The starting design was an 86-residue minibinder that lay with its first strand along the Calx-beta domain of mouse adhesion G-protein coupled receptor V1. None of the binders described here was made or assayed; all structures and binding effects were computed.

Target sequence: GAVRWHTESLFNRVPEPTENITVVQLHIVRDKGLFGDISIHLIAKPNFLLHINNQATEDEDFVLQDSVIIMKENIKETHAEVAILPDEVPELDEGLIVTIA

Starting design: SLEERIRKAVKFLLSQENPNKFAVIQIKGGIAVGASDEDGNGLYRIRVVVEDDDDDDEEKTAVVEVDKDVDSVDSIVDRILKRLGR

Here is the predicted structure of the unmutated complex.
Amino acid sequence: GAVRWHTESLFNRVPEPTENITVVQLHIVRDKGLFGDISIHLIAKPNFLLHINNQATEDEDFVLQDSVIIMKENIKETHAEVAILPDEVPELDEGLIVTIA
Amino acid sequence: SLEERIRKAVKFLLSQENPNKFAVIQIKGGIAVGASDEDGNGLYRIRVVVEDDDDDDEEKTAVVEVDKDVDSVDSIVDRILKRLGR
């Protein structure tokens, strides 16, 4: 089946973390049938769609919990988790984009 | 500039075969630009959210529906900016 973000996960606004890690859950849906197990490959990067001069690095500003997610047969949806770290690095002022490869 | 940021995002999203594969996480105090093609027919809904500096925490949103094969980047950006009061 075809894999995409759930419509409600295409846009996410989160408060800037100050002392605690903020975890964002993004919902993934499978369209066009549920036959077989599939692997979903995720890439998280600073929001390159905007004019960002500095690039954040994973593990310093954000952590993608799993870059590969397995959807078992007959599972219609799952989720990915991104942790946004409170280390005061300014490169994430405008956010990040998580892509299904 | 705001216009340049929006133009870059629109140009990128229109070049994609499936905008539904890009999830945007906006951290408060910035701009977010995203798109969806809910019916898979090339009619994108582009959403831009900007926090208004004049009113603390007030957000302005522009949503435009575009045909990725017909509408120009310039025309789309102009429509977005007008919706944002720019």

The binder's first strand and the loop before it, from Asn20 to Lys28, formed backbone hydrogen bonds with target Trp5, Leu10, Asn12 and Val14 on one side and Leu96, Val98 and Ile100 on the other. Binder Ile25 sat among target Val14, Val24, Val82 and Leu96. The binder's first helix rested against the target loop bearing Phe48 and Leu49, while salt bridges joined binder Arg5 to target Glu94 and binder Glu59 to target Arg13. Each mutant was derived from the best design so far, the incumbent, and compared with it.

## Mutant 1: K21N

Binder Lys21, in the loop before the first strand, lay against target Ile100 and bonded through its backbone to Trp5 and Ile100. Swapping in K21N left a weaker predicted binder, and the mutation was dropped. Asparagine kept those contacts, although binder Arg5 lost its salt bridge elsewhere. The shorter side chain may have covered target Ile100 less well.

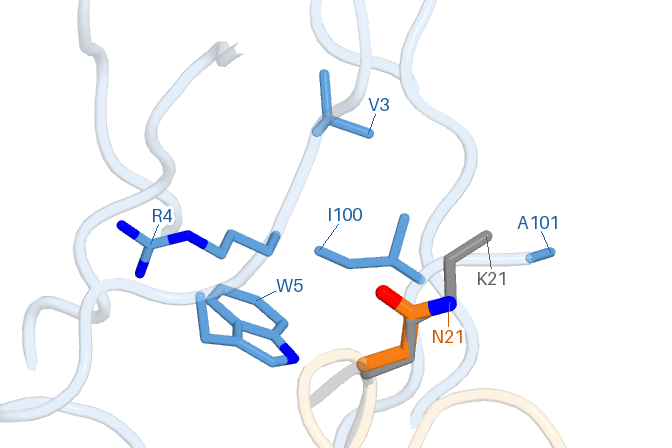
K21N near target Trp5 and Ile100, with the old side chain gray, the new one orange and target residues blue. These views use one predicted model apiece and draw its polar contacts as dashes; a bond that most other predictions lack is treated as absent in the text.

## Mutant 2: A9L

Ala9, in the binder's first helix, touched target Leu49. For A9L, the prediction was essentially no change from the incumbent, which stayed. Leucine met the same target residue and no other, suggesting that extra bulk had little to offer here.

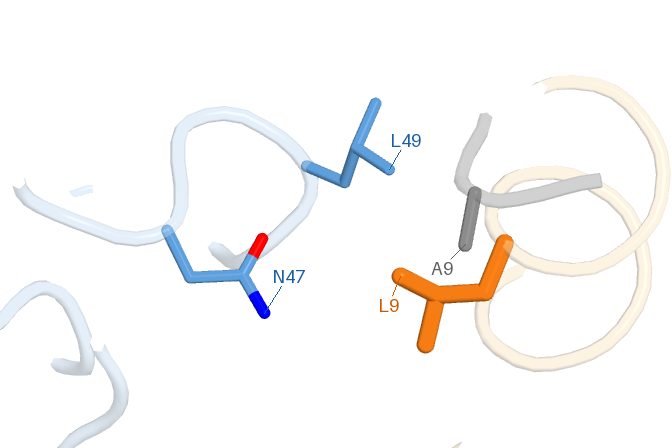
A9L beside target Asn47 and Leu49.

## Mutant 3: R5M, N20A, G34K

Binder Arg5 paired with target Glu94, loop residue Asn20 met target Arg4 and Trp5, and second-strand Gly34 grazed target Phe11. Were the binder to take on all three mutations, the modelled result would be a loss of binding, so none was kept. Met5 and Lys34 found no steady partners, and Ala20 lost the backbone bond to target Trp5. That bond or the vanished salt bridge could have mattered, but their effects were inseparable.

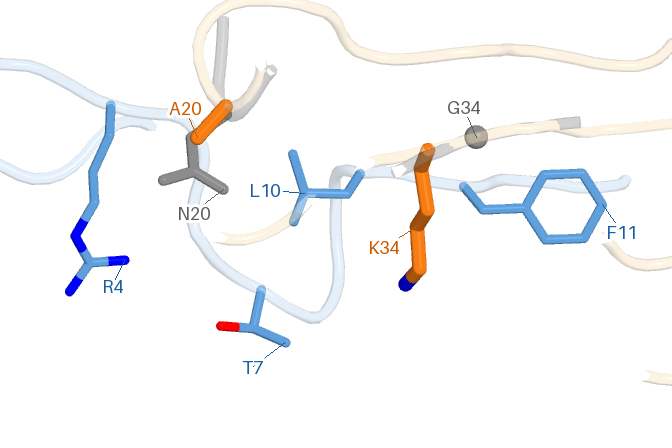
G34K and N20A with target Arg4, Thr7, Leu10 and Phe11.

## Mutant 4: V24L

Val24, in the binder's first strand, bonded through its backbone to target Leu10 and Asn12. The predicted effect of V24L was neither stronger nor weaker binding, and valine stayed. Leucine preserved those bonds and reached target Phe11, so the position seemed to contribute mainly through its backbone.

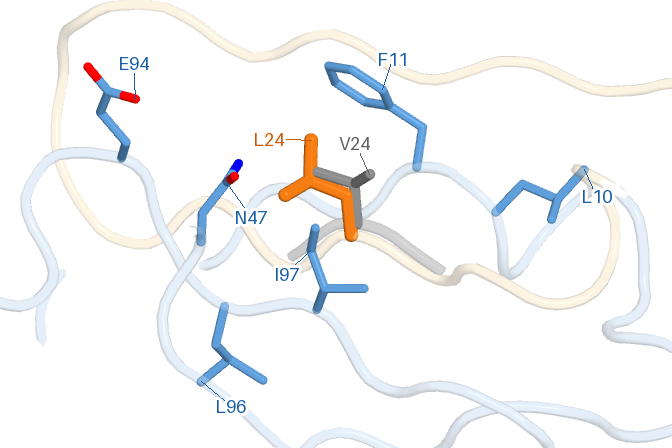
V24L near target Leu10, Phe11 and Ile97.

## Mutant 5: Q26M

Further along that strand, binder Gln26 paired its backbone with target Asn12 and Val14. The Q26M mutant's affinity was estimated to be higher than the incumbent's, and it took over. Methionine retained the pairing and lay along target Arg13, plausibly because a flexible, nonpolar side chain suits arginine's hydrocarbon stem. Binder Val24 also gained contact with target Phe11, and binder Lys28 a salt bridge to target Asp93.

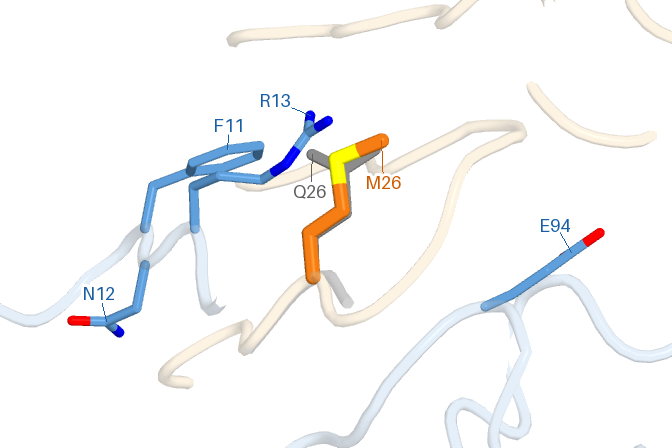
Q26M beside target Phe11, Asn12 and Arg13.

## Mutant 6: G30N, S36D, V50I

Ser36, in the binder's second strand, brushed target Leu10; binder Gly30 in a loop and Val50 in the third strand had no stable target contact. Introducing the three mutations sharply decreased predicted affinity, and they were discarded. Asp36 pressed against target Leu10, Asn30 only skimmed target Asp93, and Ile50 remained unengaged. A carboxylate beside leucine may have paid to shed water without finding a partner, though this mutation was never tried alone.

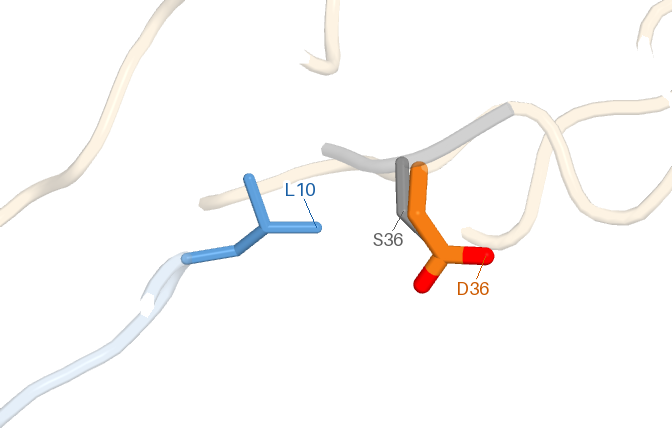
S36D beside target Leu10.

## Mutant 7: K21R

Binder Lys21 still adjoined target Trp5 and Ile100. Swapping in K21R left an about equally good binder in the prediction, so the incumbent stood. Arginine reproduced lysine's contacts, as might be expected of another long, positively charged side chain.

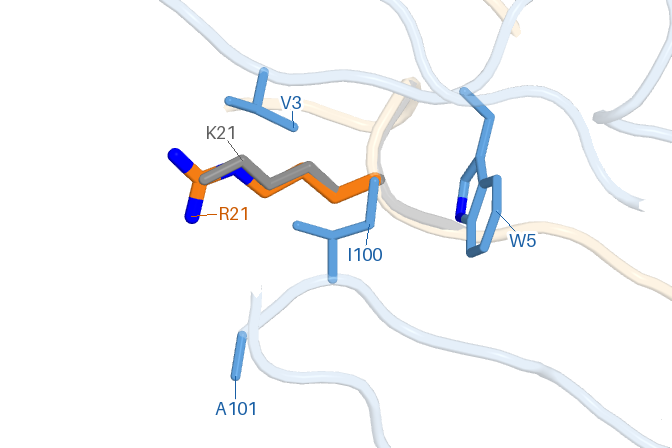
K21R among target Val3, Trp5, Ile100 and Ala101.

## Mutant 8: A32M

Ala32, in the binder's second strand, rested on target Phe11. A32M registered no appreciable computed change from the incumbent and was set aside. Methionine touched the same ring while binder Val24 lost contact with it, perhaps exchanging one nonpolar contact for another.

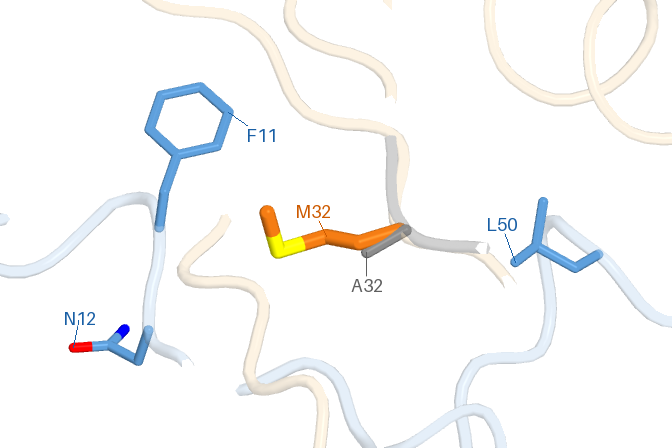
A32M near target Phe11, Asn12 and Leu50.

## Mutant 9: M26D

Binder Met26 lay along target Arg13. Were the binder to take on M26D, the expected result would be a large loss of binding; methionine stayed. Aspartate kept the backbone bonds and even formed a salt bridge with that arginine. However, binder Val24 lost target Phe11, binder Ile25 lost target Val14, and binder Lys28 lost its salt bridge to target Asp93. The new charge pair probably could not repay the cost of desolvation and disturbed packing.

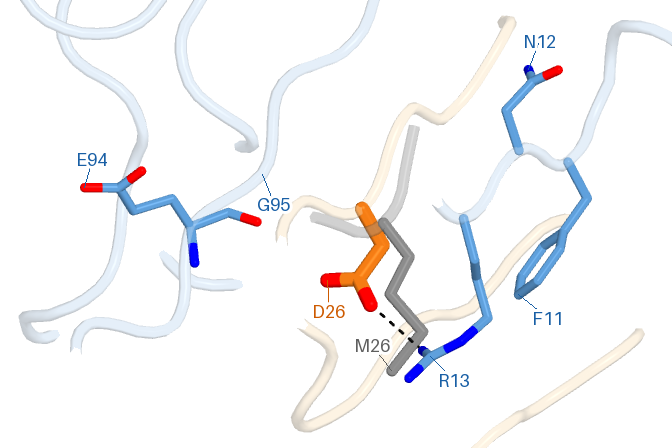
M26D beside target Phe11, Asn12 and Arg13.

## Mutant 10: K21R, I31L, G34N

Binder Lys21 met target Trp5 and Ile100, while in the second strand Ile31 touched target Leu50 and Gly34 grazed target Phe11. The predicted effect of the three mutations was stronger binding, and all were carried forward. Arg21 added a hydrogen bond to the backbone of target Ile100, Leu31 kept its predecessor's partner, and Asn34 reached target Leu10. Since K21R alone had been neutral, the gain presumably needed at least one of the other two.

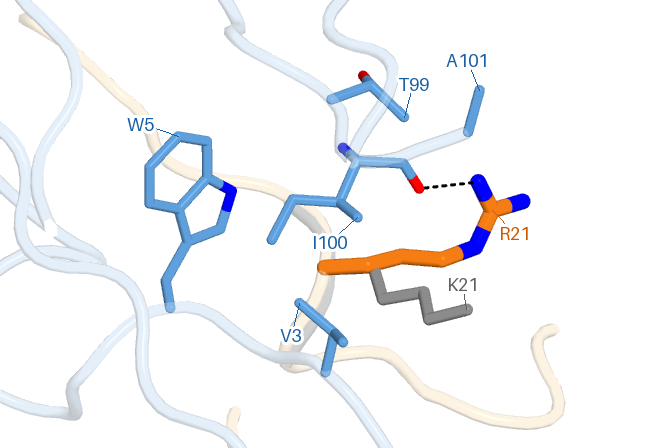
K21R near target Trp5, Thr99 and Ile100.

## Mutant 11: P19L, A23L, N34M

Binder Pro19 sat in a loop without a steady partner, first-strand Ala23 fitted against target Trp5 and paired with target Val98, and Asn34 touched target Leu10. Introducing these mutations greatly decreased computed affinity, and the incumbent remained. The mutant could not be placed reliably, so its contacts offered no explanation. One possibility was that leucine at binder position 23 crowded the target's tryptophan and disrupted strand pairing.

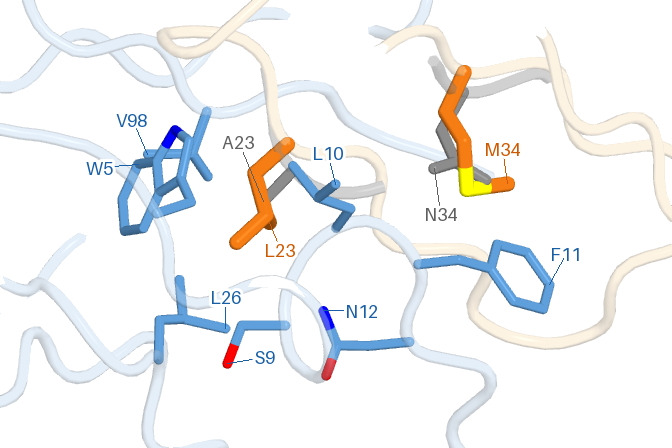
A23L and N34M with target Trp5, Leu10 and Val98.

## Mutant 12: S36A

Binder Ser36 made only glancing contact with target Leu10. Swapping in S36A left predicted binding about as good as before, and serine was retained. Alanine touched just as lightly, suggesting that the hydroxyl contributed little.

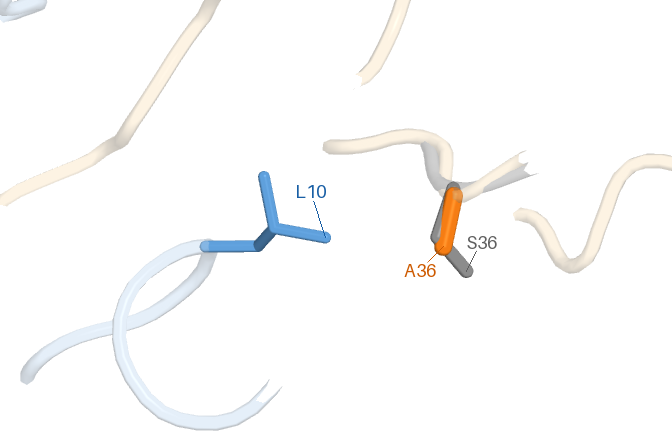
S36A beside target Leu10.

## Mutant 13: A9G

By now, binder Ala9 only brushed target Leu49 and Leu50. A9G was a predicted improvement on the incumbent and replaced it. Glycine itself scarcely touched the target, but binder Lys8 settled against target Phe48 and Leu49, and binder Ile27 gained a backbone bond to target Glu94. Binder Phe12, Leu13 and Phe22 gave up contacts with the Phe48–Leu49 loop. Although glycine usually destabilizes helices, removing the methyl group may have let this one seat differently.

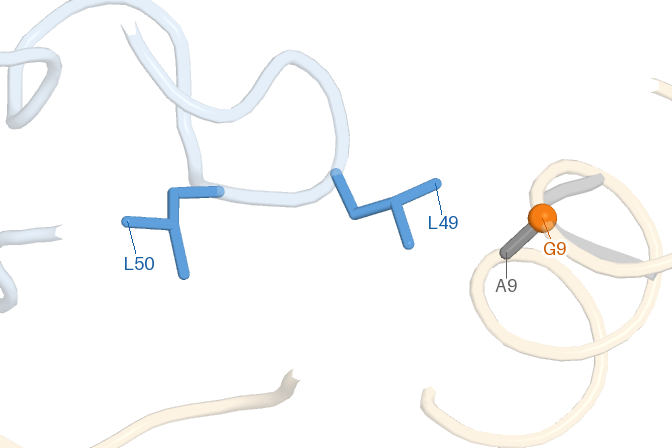
A9G beside target Leu49 and Leu50.

## Mutant 14: K8R, R21M, R47D

Binder Lys8 lay against target Phe48 and Leu49, Arg21 bonded to target Trp5 and Ile100, and third-strand Arg47 leaned on target Phe11. Were the binder to adopt this trio, the modelled result would be weaker binding, so it was not kept. Arg8 moved to target Ile52, and Asp47 disengaged. Met21 gained target Val3 but lost arginine's extra hydrogen bond. Reduced cover of the target's phenylalanines was a plausible cause, though no single mutation could be blamed.

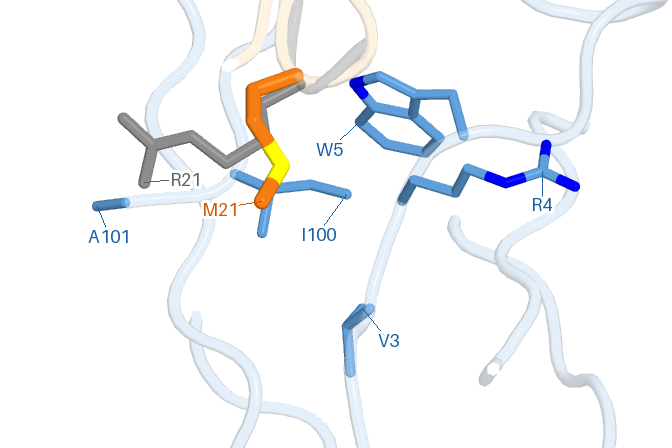
R21M among target Val3, Trp5 and Ile100.

## Mutant 15: K8Q, N18E, F22W

Binder Lys8 contacted target Phe48 and Leu49, loop residue Asn18 skimmed target Val3, and first-strand Phe22 covered target Ile97 and Thr99. The expected effect of the three mutations was much weaker binding, and the incumbent held. Gln8 kept lysine's partners, Glu18 had none, and Trp22 exchanged target Thr99 for Phe48. The larger ring may have fitted poorly, or the more negative charge may have suited this acidic target less well.

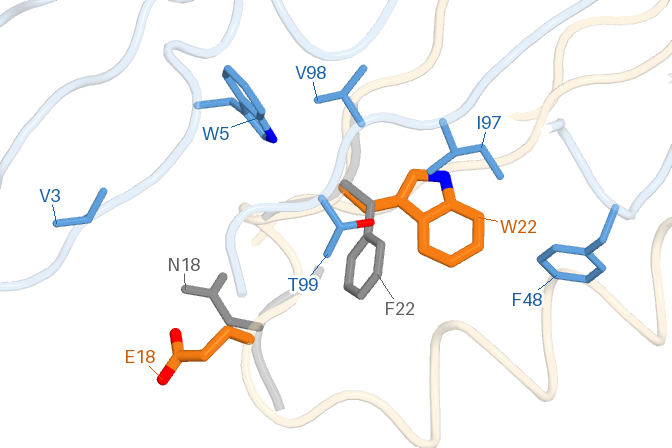
F22W and N18E with target Val3, Phe48, Ile97 and Thr99.

## Mutant 16: I25K, M26Y, E38S

Binder Ile25 was nestled among target Val14, Val24, Leu26, Val82 and Leu96. Binder Met26 touched target Phe11 and Arg13, and loop residue Glu38 grazed target Thr7. This mutant's affinity was estimated to be far below the incumbent's, and it was discarded. No trustworthy arrangement of the complex emerged. Lysine's charge in a hydrophobic pocket was the likeliest cause, an inference from chemistry alone that did not clear the other mutations.

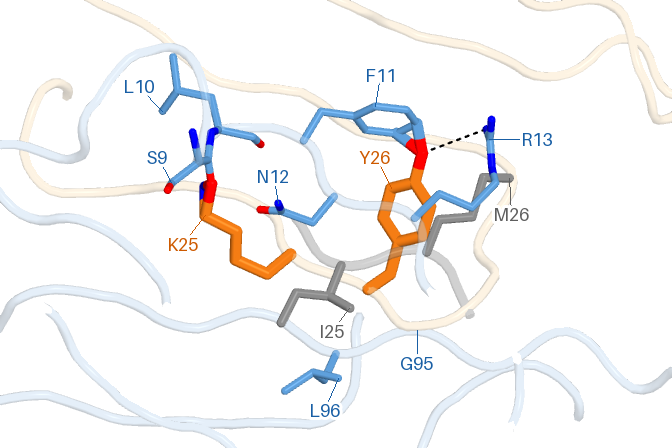
I25K and M26Y with target Phe11, Arg13 and Leu96.

## Mutant 17: R21Q

Besides its backbone bonds, binder Arg21 offered an extra hydrogen bond to target Ile100. Introducing R21Q left predicted affinity about unchanged, and arginine stayed. Glutamine kept the backbone bonds and packing, but directed the extra bond to target Val3. Positive charge therefore appeared dispensable here.

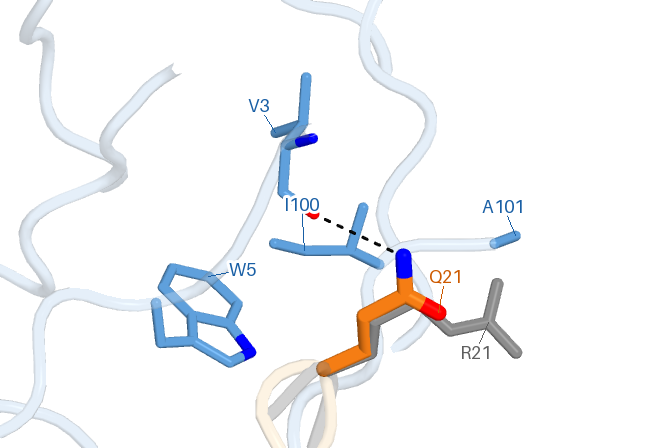
R21Q among target Val3, Trp5 and Ile100.

## Mutant 18: I27Y

Ile27, in the binder's first strand, touched target Glu16, Ile84 and Glu94, with a backbone bond to the last. Swapping in I27Y left a comparable predicted binder, and isoleucine was retained. Tyrosine reached target Val14, Gly95 and Leu96 but lost Glu16 and the backbone bond, so gains and losses may have cancelled.

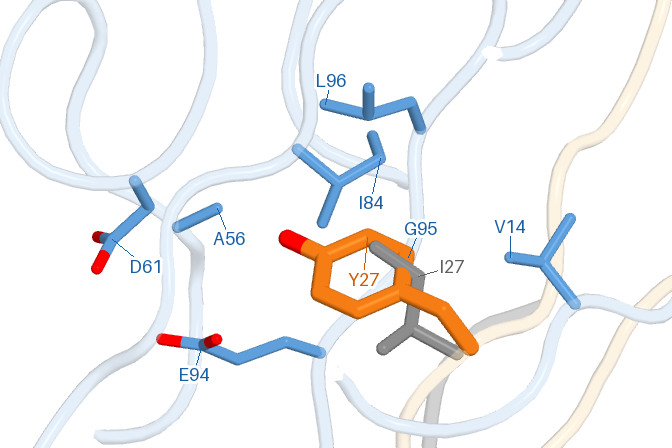
I27Y among target Val14, Ile84, Glu94 and Leu96.

## The final design and the target's preferences

The best design was mutant 13, carrying A9G, K21R, Q26M, I31L and G34N. It was predicted to bind far better than the starting design, with a confidently modelled interface.

Final design: SLEERIRKGVKFLLSQENPNRFAVIMIKGGLAVNASDEDGNGLYRIRVVVEDDDDDDEEKTAVVEVDKDVDSVDSIVDRILKRLGR

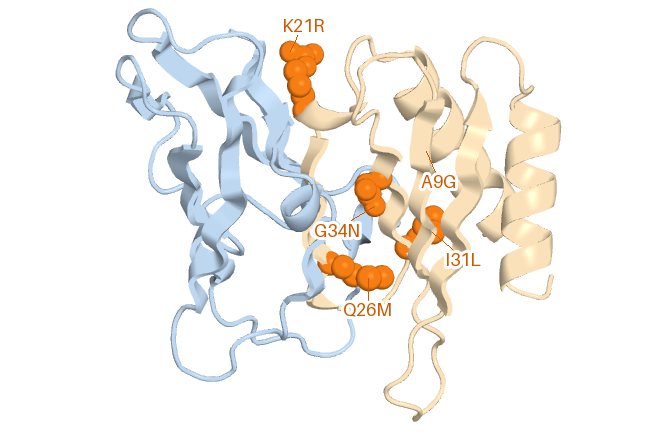
The final complex, with the target pale blue, the binder pale orange and side chains that differ from the start as orange spheres.

The predictions favored a binder whose residues 20 to 28 paired through their backbone with both flanking stretches of the target. Along this segment, the best design kept small Ala23 against target Trp5, aromatic Phe22 over target Ile97 and Thr99, and aliphatic Ile25 in the hydrophobic pocket. Binder position 26 favored methionine over glutamine and especially aspartate, despite the neighboring target Arg13. Position 21 accepted lysine, arginine or glutamine, but fared worse with the shorter asparagine.

Around the strand, the predictions favored glycine at binder position 9, with Lys8 against target Phe48 and Leu49. They also favored Leu31 and Asn34 as introduced together with Arg21. Binder Ala32, Arg47 and Val49 surrounded target Phe11, while binder Glu51 and Glu59 met the charge of target Arg13. Extra bulk at binder positions 9, 24, 27 and 32 brought no predicted gain.

The clearest thing to avoid was aspartate at position 26. Charge at 25 or 36, larger side chains at 22 or 23, and loss of the contacts made by binder Asn20 or Arg47 also accompanied weaker predicted binding, but were seen only alongside other mutations.